A tryptophan sits in a loop of the TNT domain-containing protein from Pseudonocardiaceae, with a phenylalanine beside it and a second tryptophan on a nearby helix. This protein is our target, and the binder is a nanobody.

The target sequence, possibly just one domain of the protein: MELEPGTEIDRFGEDDGNLVYAVGTPFSERSLVPEWVERPYHAYRVRQPVQVLTGAAIPWFEQPGGGTAYLLPDAIGELVALGRLVEISGRDRPRG

The starting nanobody: EVQLVESGGGLVQAGGSLRLSCVASGIPIRDLLMAWYRQPPGNERDWVATIDGDYLDYADSVKGRFTVSRDNAKNTLYLQMNSLEPEDTATYYCWDSFLNIWGQGTLVTVSS

Predicted structure:
Amino acid sequence: MELEPGTEIDRFGEDDGNLVYAVGTPFSERSLVPEWVERPYHAYRVRQPVQVLTGAAIPWFEQPGGGTAYLLPDAIGELVALGRLVEISGRDRPRG
Amino acid sequence: EVQLVESGGGLVQAGGSLRLSCVASGIPIRDLLMAWYRQPPGNERDWVATIDGDYLDYADSVKGRFTVSRDNAKNTLYLQMNSLEPEDTATYYCWDSFLNIWGQGTLVTVSS
Repeated sequence: MELEPGTEIDRFGEDDGNLVYAVGTPFSERSLVPEWVERPYHAYRVRQPVQVLTGAAIPWFEQPGGGTAYLLPDAIGELVALGRLVEISGRDRPRG
Repeated sequence: EVQLVESGGGLVQAGGSLRLSCVASGIPIRDLLMAWYRQPPGNERDWVATIDGDYLDYADSVKGRFTVSRDNAKNTLYLQMNSLEPEDTATYYCWDSFLNIWGQGTLVTVSS
């Protein structure tokens, strides 16, 4: 699928990864290892259309999952450098 | 089309080593939670190892002998198996949590 400009996404982790979620998805809905909750939180806005794979996070680590995940074609830092994404500030990390 | 293809299985003597590969196509694996499973002949599929970013975890039966890793440039997941025992005989599968897909499997036979 294609993420349209204005779409907001977020991640627990650095910009060297390519797995993101719809902004504000509770951590328990992401099906990530529990230790990832301690990673830096970042949010981004789509500036130019980006082709992604999408899926619902499956239940994992005794967490419900169900959050909408996007798999980017390149690392976030590469997409920011190309002007496809921009990092945004003022988003609070979602609670549990 | 998204596929996972395992390779590297074969016949090896006890105490030997093998390296399994899982080449992914159509899905970048850099950040995916992925796992290796194995199915011994006549038994259920058992979890072997998980990788998620820097997180690594192993079944007790393989700790210290097996190492999971990935090469993002080659979009490939690896399982290095050392000090193999006859009990390690199984078909080995890679699995992806994002699409919940499996490879076709690669057979490992460890002879005594």

All structures and binding changes here are a computer model's predictions, not experimental observations. Residues are numbered sequentially along each chain, without an antibody numbering scheme. In each round, a script makes replacements in the parent, the best design so far, and they are kept only if the variant scores above it.

Round 1 makes the replacement D52->S in the binder's CDR2. The starting design has no reliable pose, so the aspartate has no contacts to describe. Predicted affinity increases sharply, and the variant becomes the parent. S52 only grazes the target's V33 and W36. The gain therefore probably comes from removing a charge that would be costly to bury beside these nonpolar side chains.

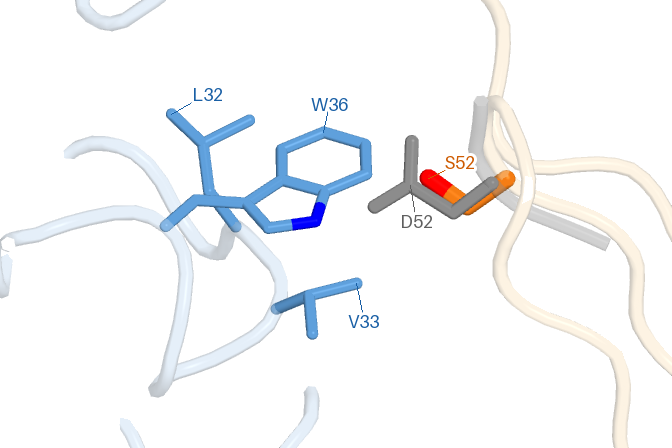
D52->S near target L32, V33 and W36, with the old side chain gray, the new one orange and target residues blue. These views use one predicted model apiece and draw its polar contacts as dashes; the text counts only contacts that most of the models share.

Round 2 combines I27->W in CDR1 with S97->G, F98->H and L99->M in CDR3. In the parent, I27 rests on target L53 and L71, and S97 on I58. F98 lies against target L19, L53, T54, A69 and L71, while L99 just brushes T54. The variant is predicted to bind better, and all four replacements carry forward.

The pose shifts. W27 spreads over target Q51 to L53 and L71 to P73, and G97 makes a backbone hydrogen bond with I58. H98 hydrogen bonds to target Y21 and the backbone of R30 and S31. M99 covers target L53, T54, G55, A69 and L71, much of the phenylalanine's former ground. Broader packing and new hydrogen bonds plausibly both help, though no single replacement can be credited.

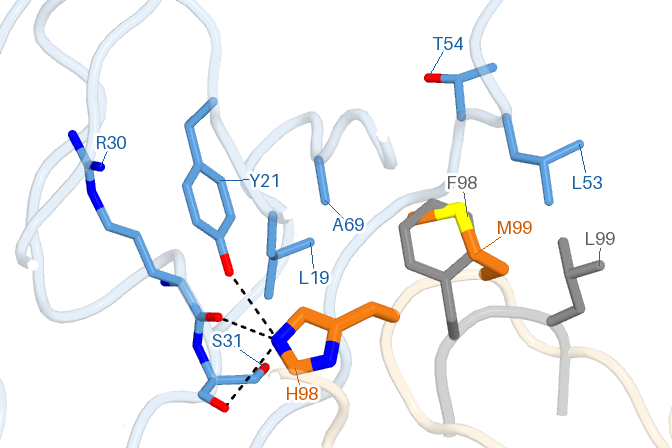
F98->H and L99->M with target L19, Y21, R30, S31, L53, T54 and A69.

Round 3 tries Y55->M in CDR2, where the tyrosine lies against target V33, W60 and F61. The variant scores far below the parent, and the model can no longer place it with confidence. A flexible methionine is probably a poor substitute for a flat ring against this aromatic patch.

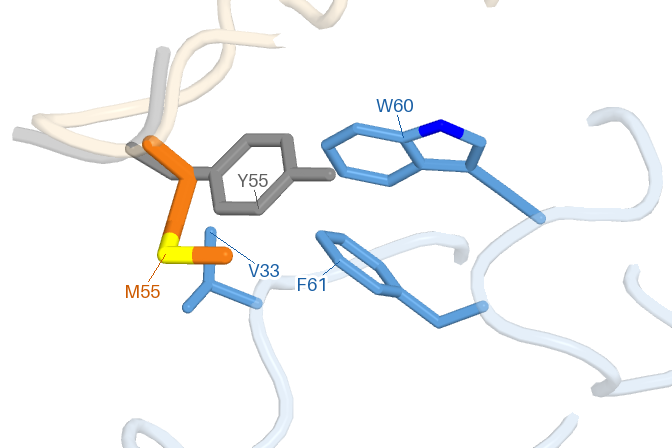
Y55->M with target V33, W60 and F61.

Round 4 makes D31->S in CDR1. The aspartate forms a salt bridge with target R11, hydrogen bonds to the backbone of N18 and L19, and packs against L19. Predicted affinity decreases steeply, and no dependable pose remains. Serine is shorter and neutral, so it likely cannot pair with the arginine and hold the backbone as a carboxylate does.

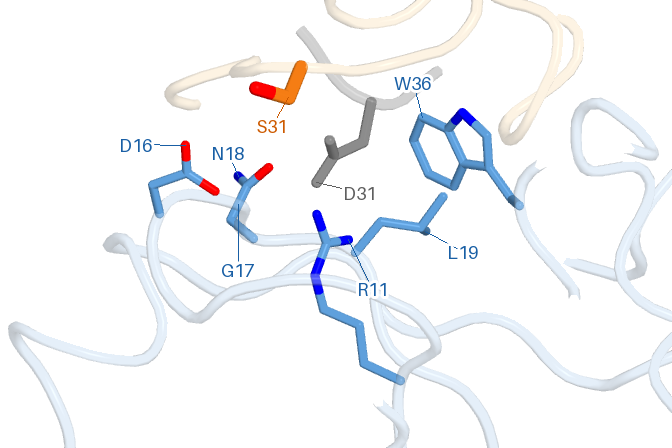
D31->S with target R11, N18, L19 and their neighbors.

Round 5 brings together W27->I, G97->S, M99->F and N100->D. W27 and M99 both cover the target surface around L53 and L71, G97 bonds to the backbone of I58, and N100 has no lasting contact. The variant is predicted to bind much worse. It has no trustworthy pose, so lost packing is a reasonable suspect but cannot be traced to one position.

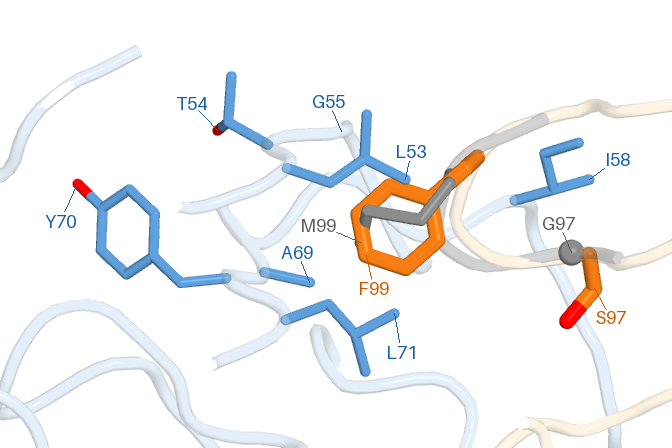
M99->F and G97->S with target L53, I58, A69, L71 and nearby residues.

Round 6 combines W27->I, H98->F and M99->F, changing the two residues over target L53 and L71 and the histidine bonded to Y21. This set is predicted to destabilize the complex greatly. I27 reaches only target L53 and L71, and F99 only L53. F98 packs but makes none of the histidine's hydrogen bonds, and G97 loses its bond to target I58. Hydrophobicity alone does not seem to be enough here.

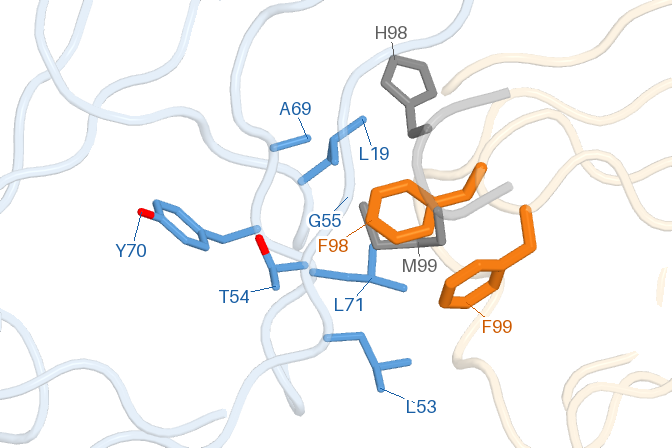
H98->F and M99->F with target L19, L53, T54, A69 and L71.

Round 7 tests Y55->L, again at the tyrosine on target V33, W60 and F61. The variant scores well below the parent and lacks a convincing pose. Neither branched leucine nor unbranched methionine stands in for tyrosine, which suggests that its ring, and perhaps its hydroxyl, matters.

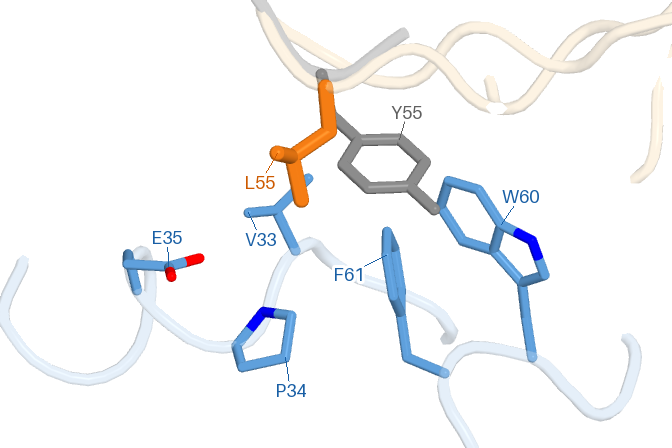
Y55->L with target V33, W60, F61 and nearby residues.

Round 8 makes H98->R. The histidine packs against target L19, S31 and A69, and hydrogen bonds to Y21 and the backbone of R30 and S31. Predicted affinity decreases heavily, with no settled pose. Arginine can donate hydrogen bonds too, but it is probably too long and too charged for a spot that suits a compact polar ring.

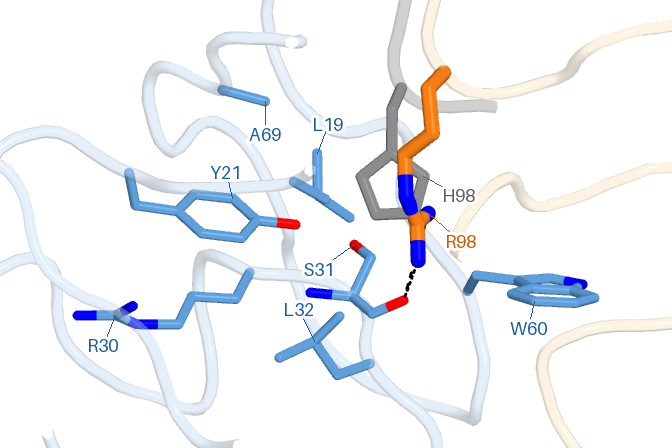
H98->R with target L19, Y21, R30, S31 and A69.

Round 9 combines R30->S in CDR1 with G53->D and D57->E in CDR2. The binder's R30 hydrogen bonds to the backbone of target D16, G53 skims target W36, and D57 has no persistent contact. The variant is predicted to bind far better and becomes the parent.

D53 packs against target W36 and forms a salt bridge with R39. S30 only lightly touches target N18, L19 and L71, and E57 makes no steady contact. Elsewhere, W27 gains hydrogen bonds to the backbone of target L71 and L72, while P28 moves from N18 to P73. The new charge pair and the reseated CDR1 may both contribute.

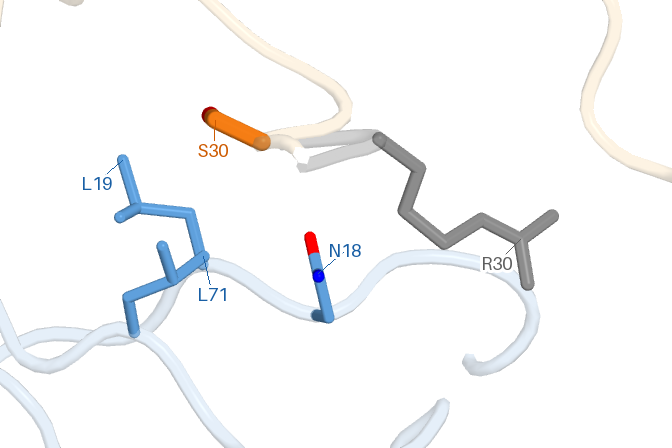
R30->S with target N18, L19 and L71, the old binder laid onto the new pose.

Round 10 tries P28->F, T50->I and G97->M. P28 rests on target P73, T50 rests on W60, and G97 now just skirts A56 and I58. The variant scores far below the parent and cannot be placed reliably. Added bulk or altered loop shapes could be responsible, but the three effects cannot be separated.

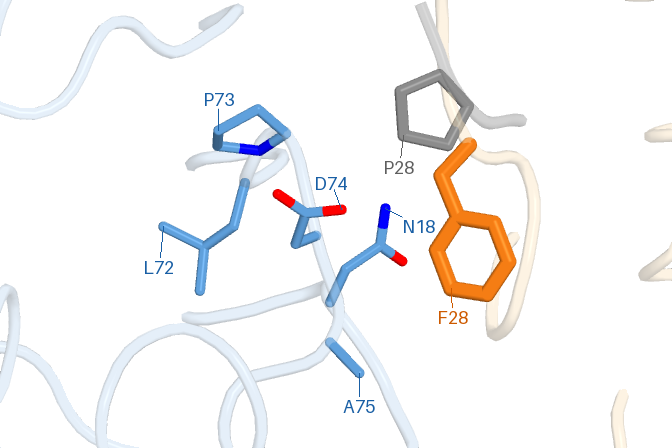
P28->F with target N18 and L72 to A75.

Round 11 makes S30->N, L33->I and G97->Y. S30 and G97 make only glancing contacts, while L33 lies on target I58 and W60. Predicted affinity decreases markedly. Y97 packs against target W60 and bonds to the backbone of I58, I33 meets target L32, W36 and W60, and N30 has no steady partner. Meanwhile W27 loses its backbone-directed hydrogen bonds, and I29 its bond to target N18. The disturbance to CDR1 may outweigh the added packing.

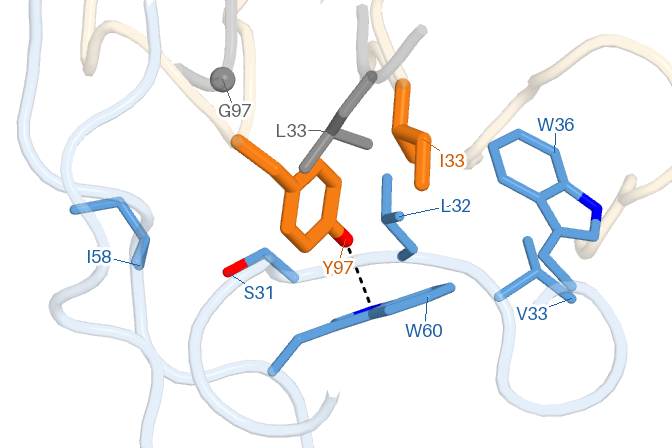
L33->I and G97->Y with target L32, W36, I58, W60 and their neighbors.

Round 12 makes S30->R alone, returning arginine to a position where serine grazes target N18, L19 and L71. The replacement is predicted to destabilize the complex substantially. The arginine forms a salt bridge with target D16, but P28 moves back to N18, and the hydrogen bonds from W27 and I29 disappear again. Serine's value seems to be indirect: it lets the rest of CDR1 sit well.

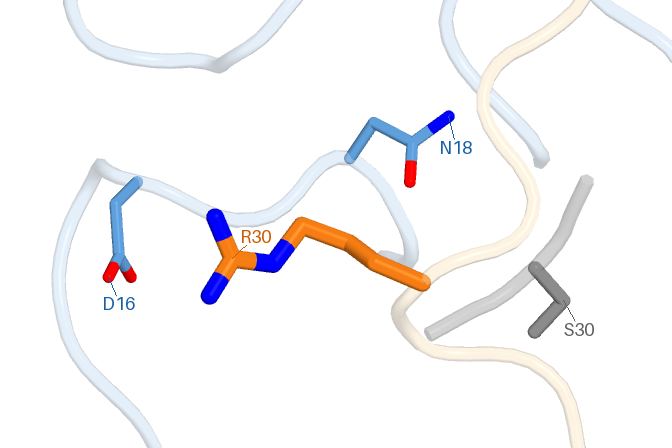
S30->R with target D16 and N18, the old binder laid onto the new pose.

Round 13 tests M99->Q, at the methionine covering target L53, T54, G55, A69 and L71. The variant is predicted to bind much worse, and its pose is uncertain. Glutamine has a similar length, so the likely problem is placing a polar amide on a mostly nonpolar surface.

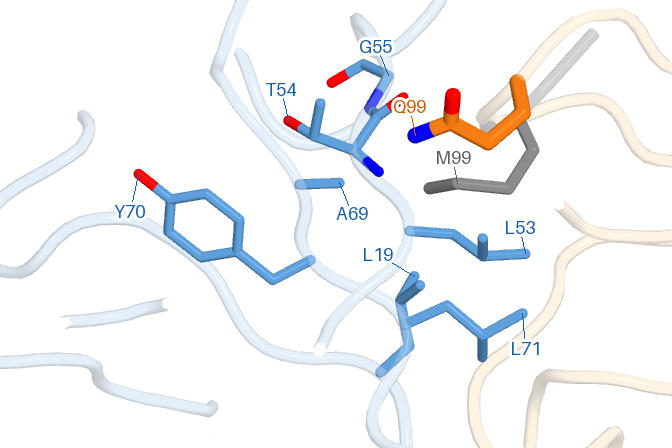
M99->Q with target L53, T54, G55, A69 and L71, the variant laid onto the parent's pose.

Round 14 combines S30->D, L33->I, D54->Y and H98->F. S30 has only light contacts, L33 lies on target I58 and W60, and D54 pairs with R39. H98 hydrogen bonds to target Y21 and the backbone of R30 and A56. The variant scores far below the parent, without a credible pose. Removing both a carboxylate and the histidine's polar ring may cost too much.

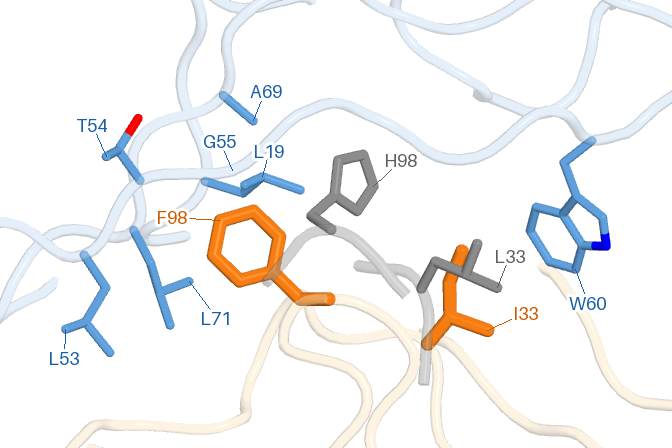
H98->F and L33->I with target L19, L53, W60, A69 and nearby residues.

Round 15 makes D31->S, L33->F, D53->S and M99->G. The aspartates pair with target R11 and R39, L33 packs against I58 and W60, and M99 covers the patch around L53. Predicted affinity decreases greatly, and no firm pose emerges. D31->S was very costly alone, so this says little about the other three.

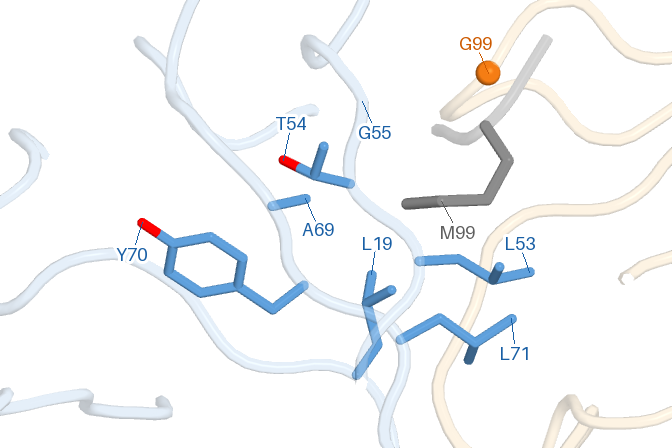
M99->G with target L53, T54, G55, A69 and L71, the variant laid onto the parent's pose.

Round 16 tries P28->I, where the proline rests on target P73. The variant is predicted to bind considerably worse. I28 packs against target N18 and D74 and makes a backbone hydrogen bond to N18, but W27 loses touch with Q51 and its bonds to L71 and L72. Proline's rigidity may help hold the neighboring tryptophan in place.

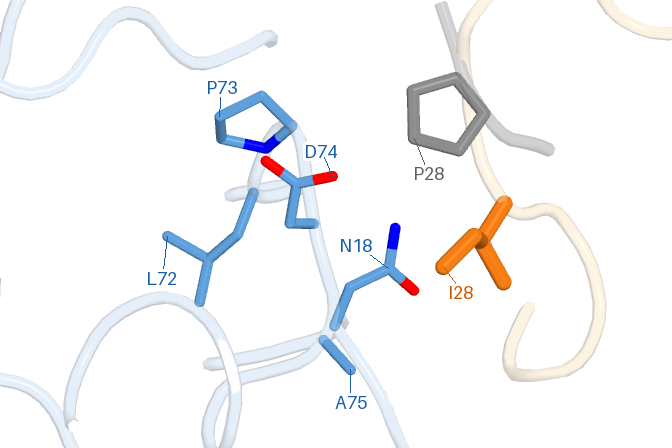
P28->I with target N18, L72, P73, D74 and A75.

Round 17 combines D31->Y, L32->W, S52->L and Y55->M. D31 pairs with target R11, the binder's L32 packs against L19, and S52 now lies on target W36 and W60. Y55 covers target V33, W36, W60 and F61. The variant scores far below the parent and has no reliable pose. Earlier single replacements at 31 and 55 were each very costly, so the effects at 32 and 52 remain unknown.

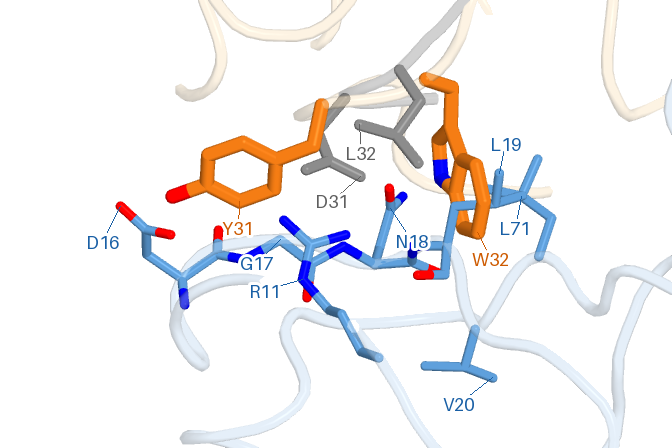
D31->Y and L32->W with target R11, G17, N18, L19 and L71, the variant laid onto the parent's pose.

The best design overall is the one from round 9, carrying I27->W, R30->S, D52->S, G53->D, D57->E, S97->G, F98->H and L99->M. It is predicted to bind far better than the start, and its modelled interface is confident.

Its sequence: EVQLVESGGGLVQAGGSLRLSCVASGWPISDLLMAWYRQPPGNERDWVATISDDYLEYADSVKGRFTVSRDNAKNTLYLQMNSLEPEDTATYYCWDGHMNIWGQGTLVTVSS

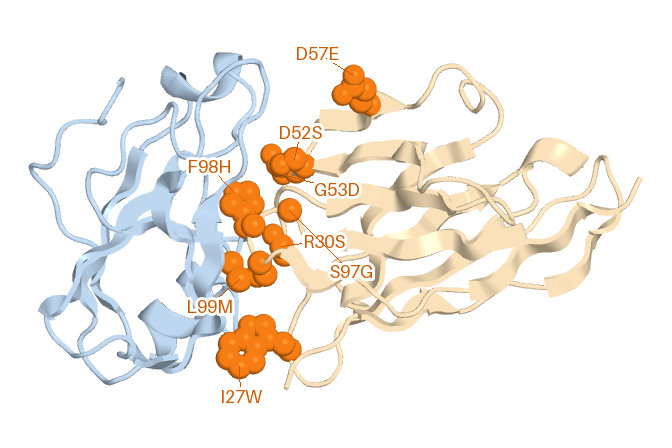
The whole final complex, with the target pale blue, the binder pale orange and side chains that differ from the start as orange spheres.

The predictions favor a binder that covers two nonpolar patches on this target. Around target L53 and L71, they favor a broad tryptophan at binder position 27 and a flexible, nonpolar methionine at 99. Around target W36 and W60, they favor tyrosine at 55 and a small, neutral serine at 52. Between the patches, a compact histidine at 98 supplies hydrogen bonds to target Y21 and nearby backbone. Aspartate at 31 pairs with target R11, and aspartates at 53 and 54 pair with R39, though those two were never changed alone.

The predictions argue against methionine or leucine at 55, arginine at 98, glutamine at 99 and losing the carboxylate at 31. They also favor keeping proline at 28 and serine at 30, because variants that gain contacts there while undoing W27's hydrogen bonds to the target backbone score far lower.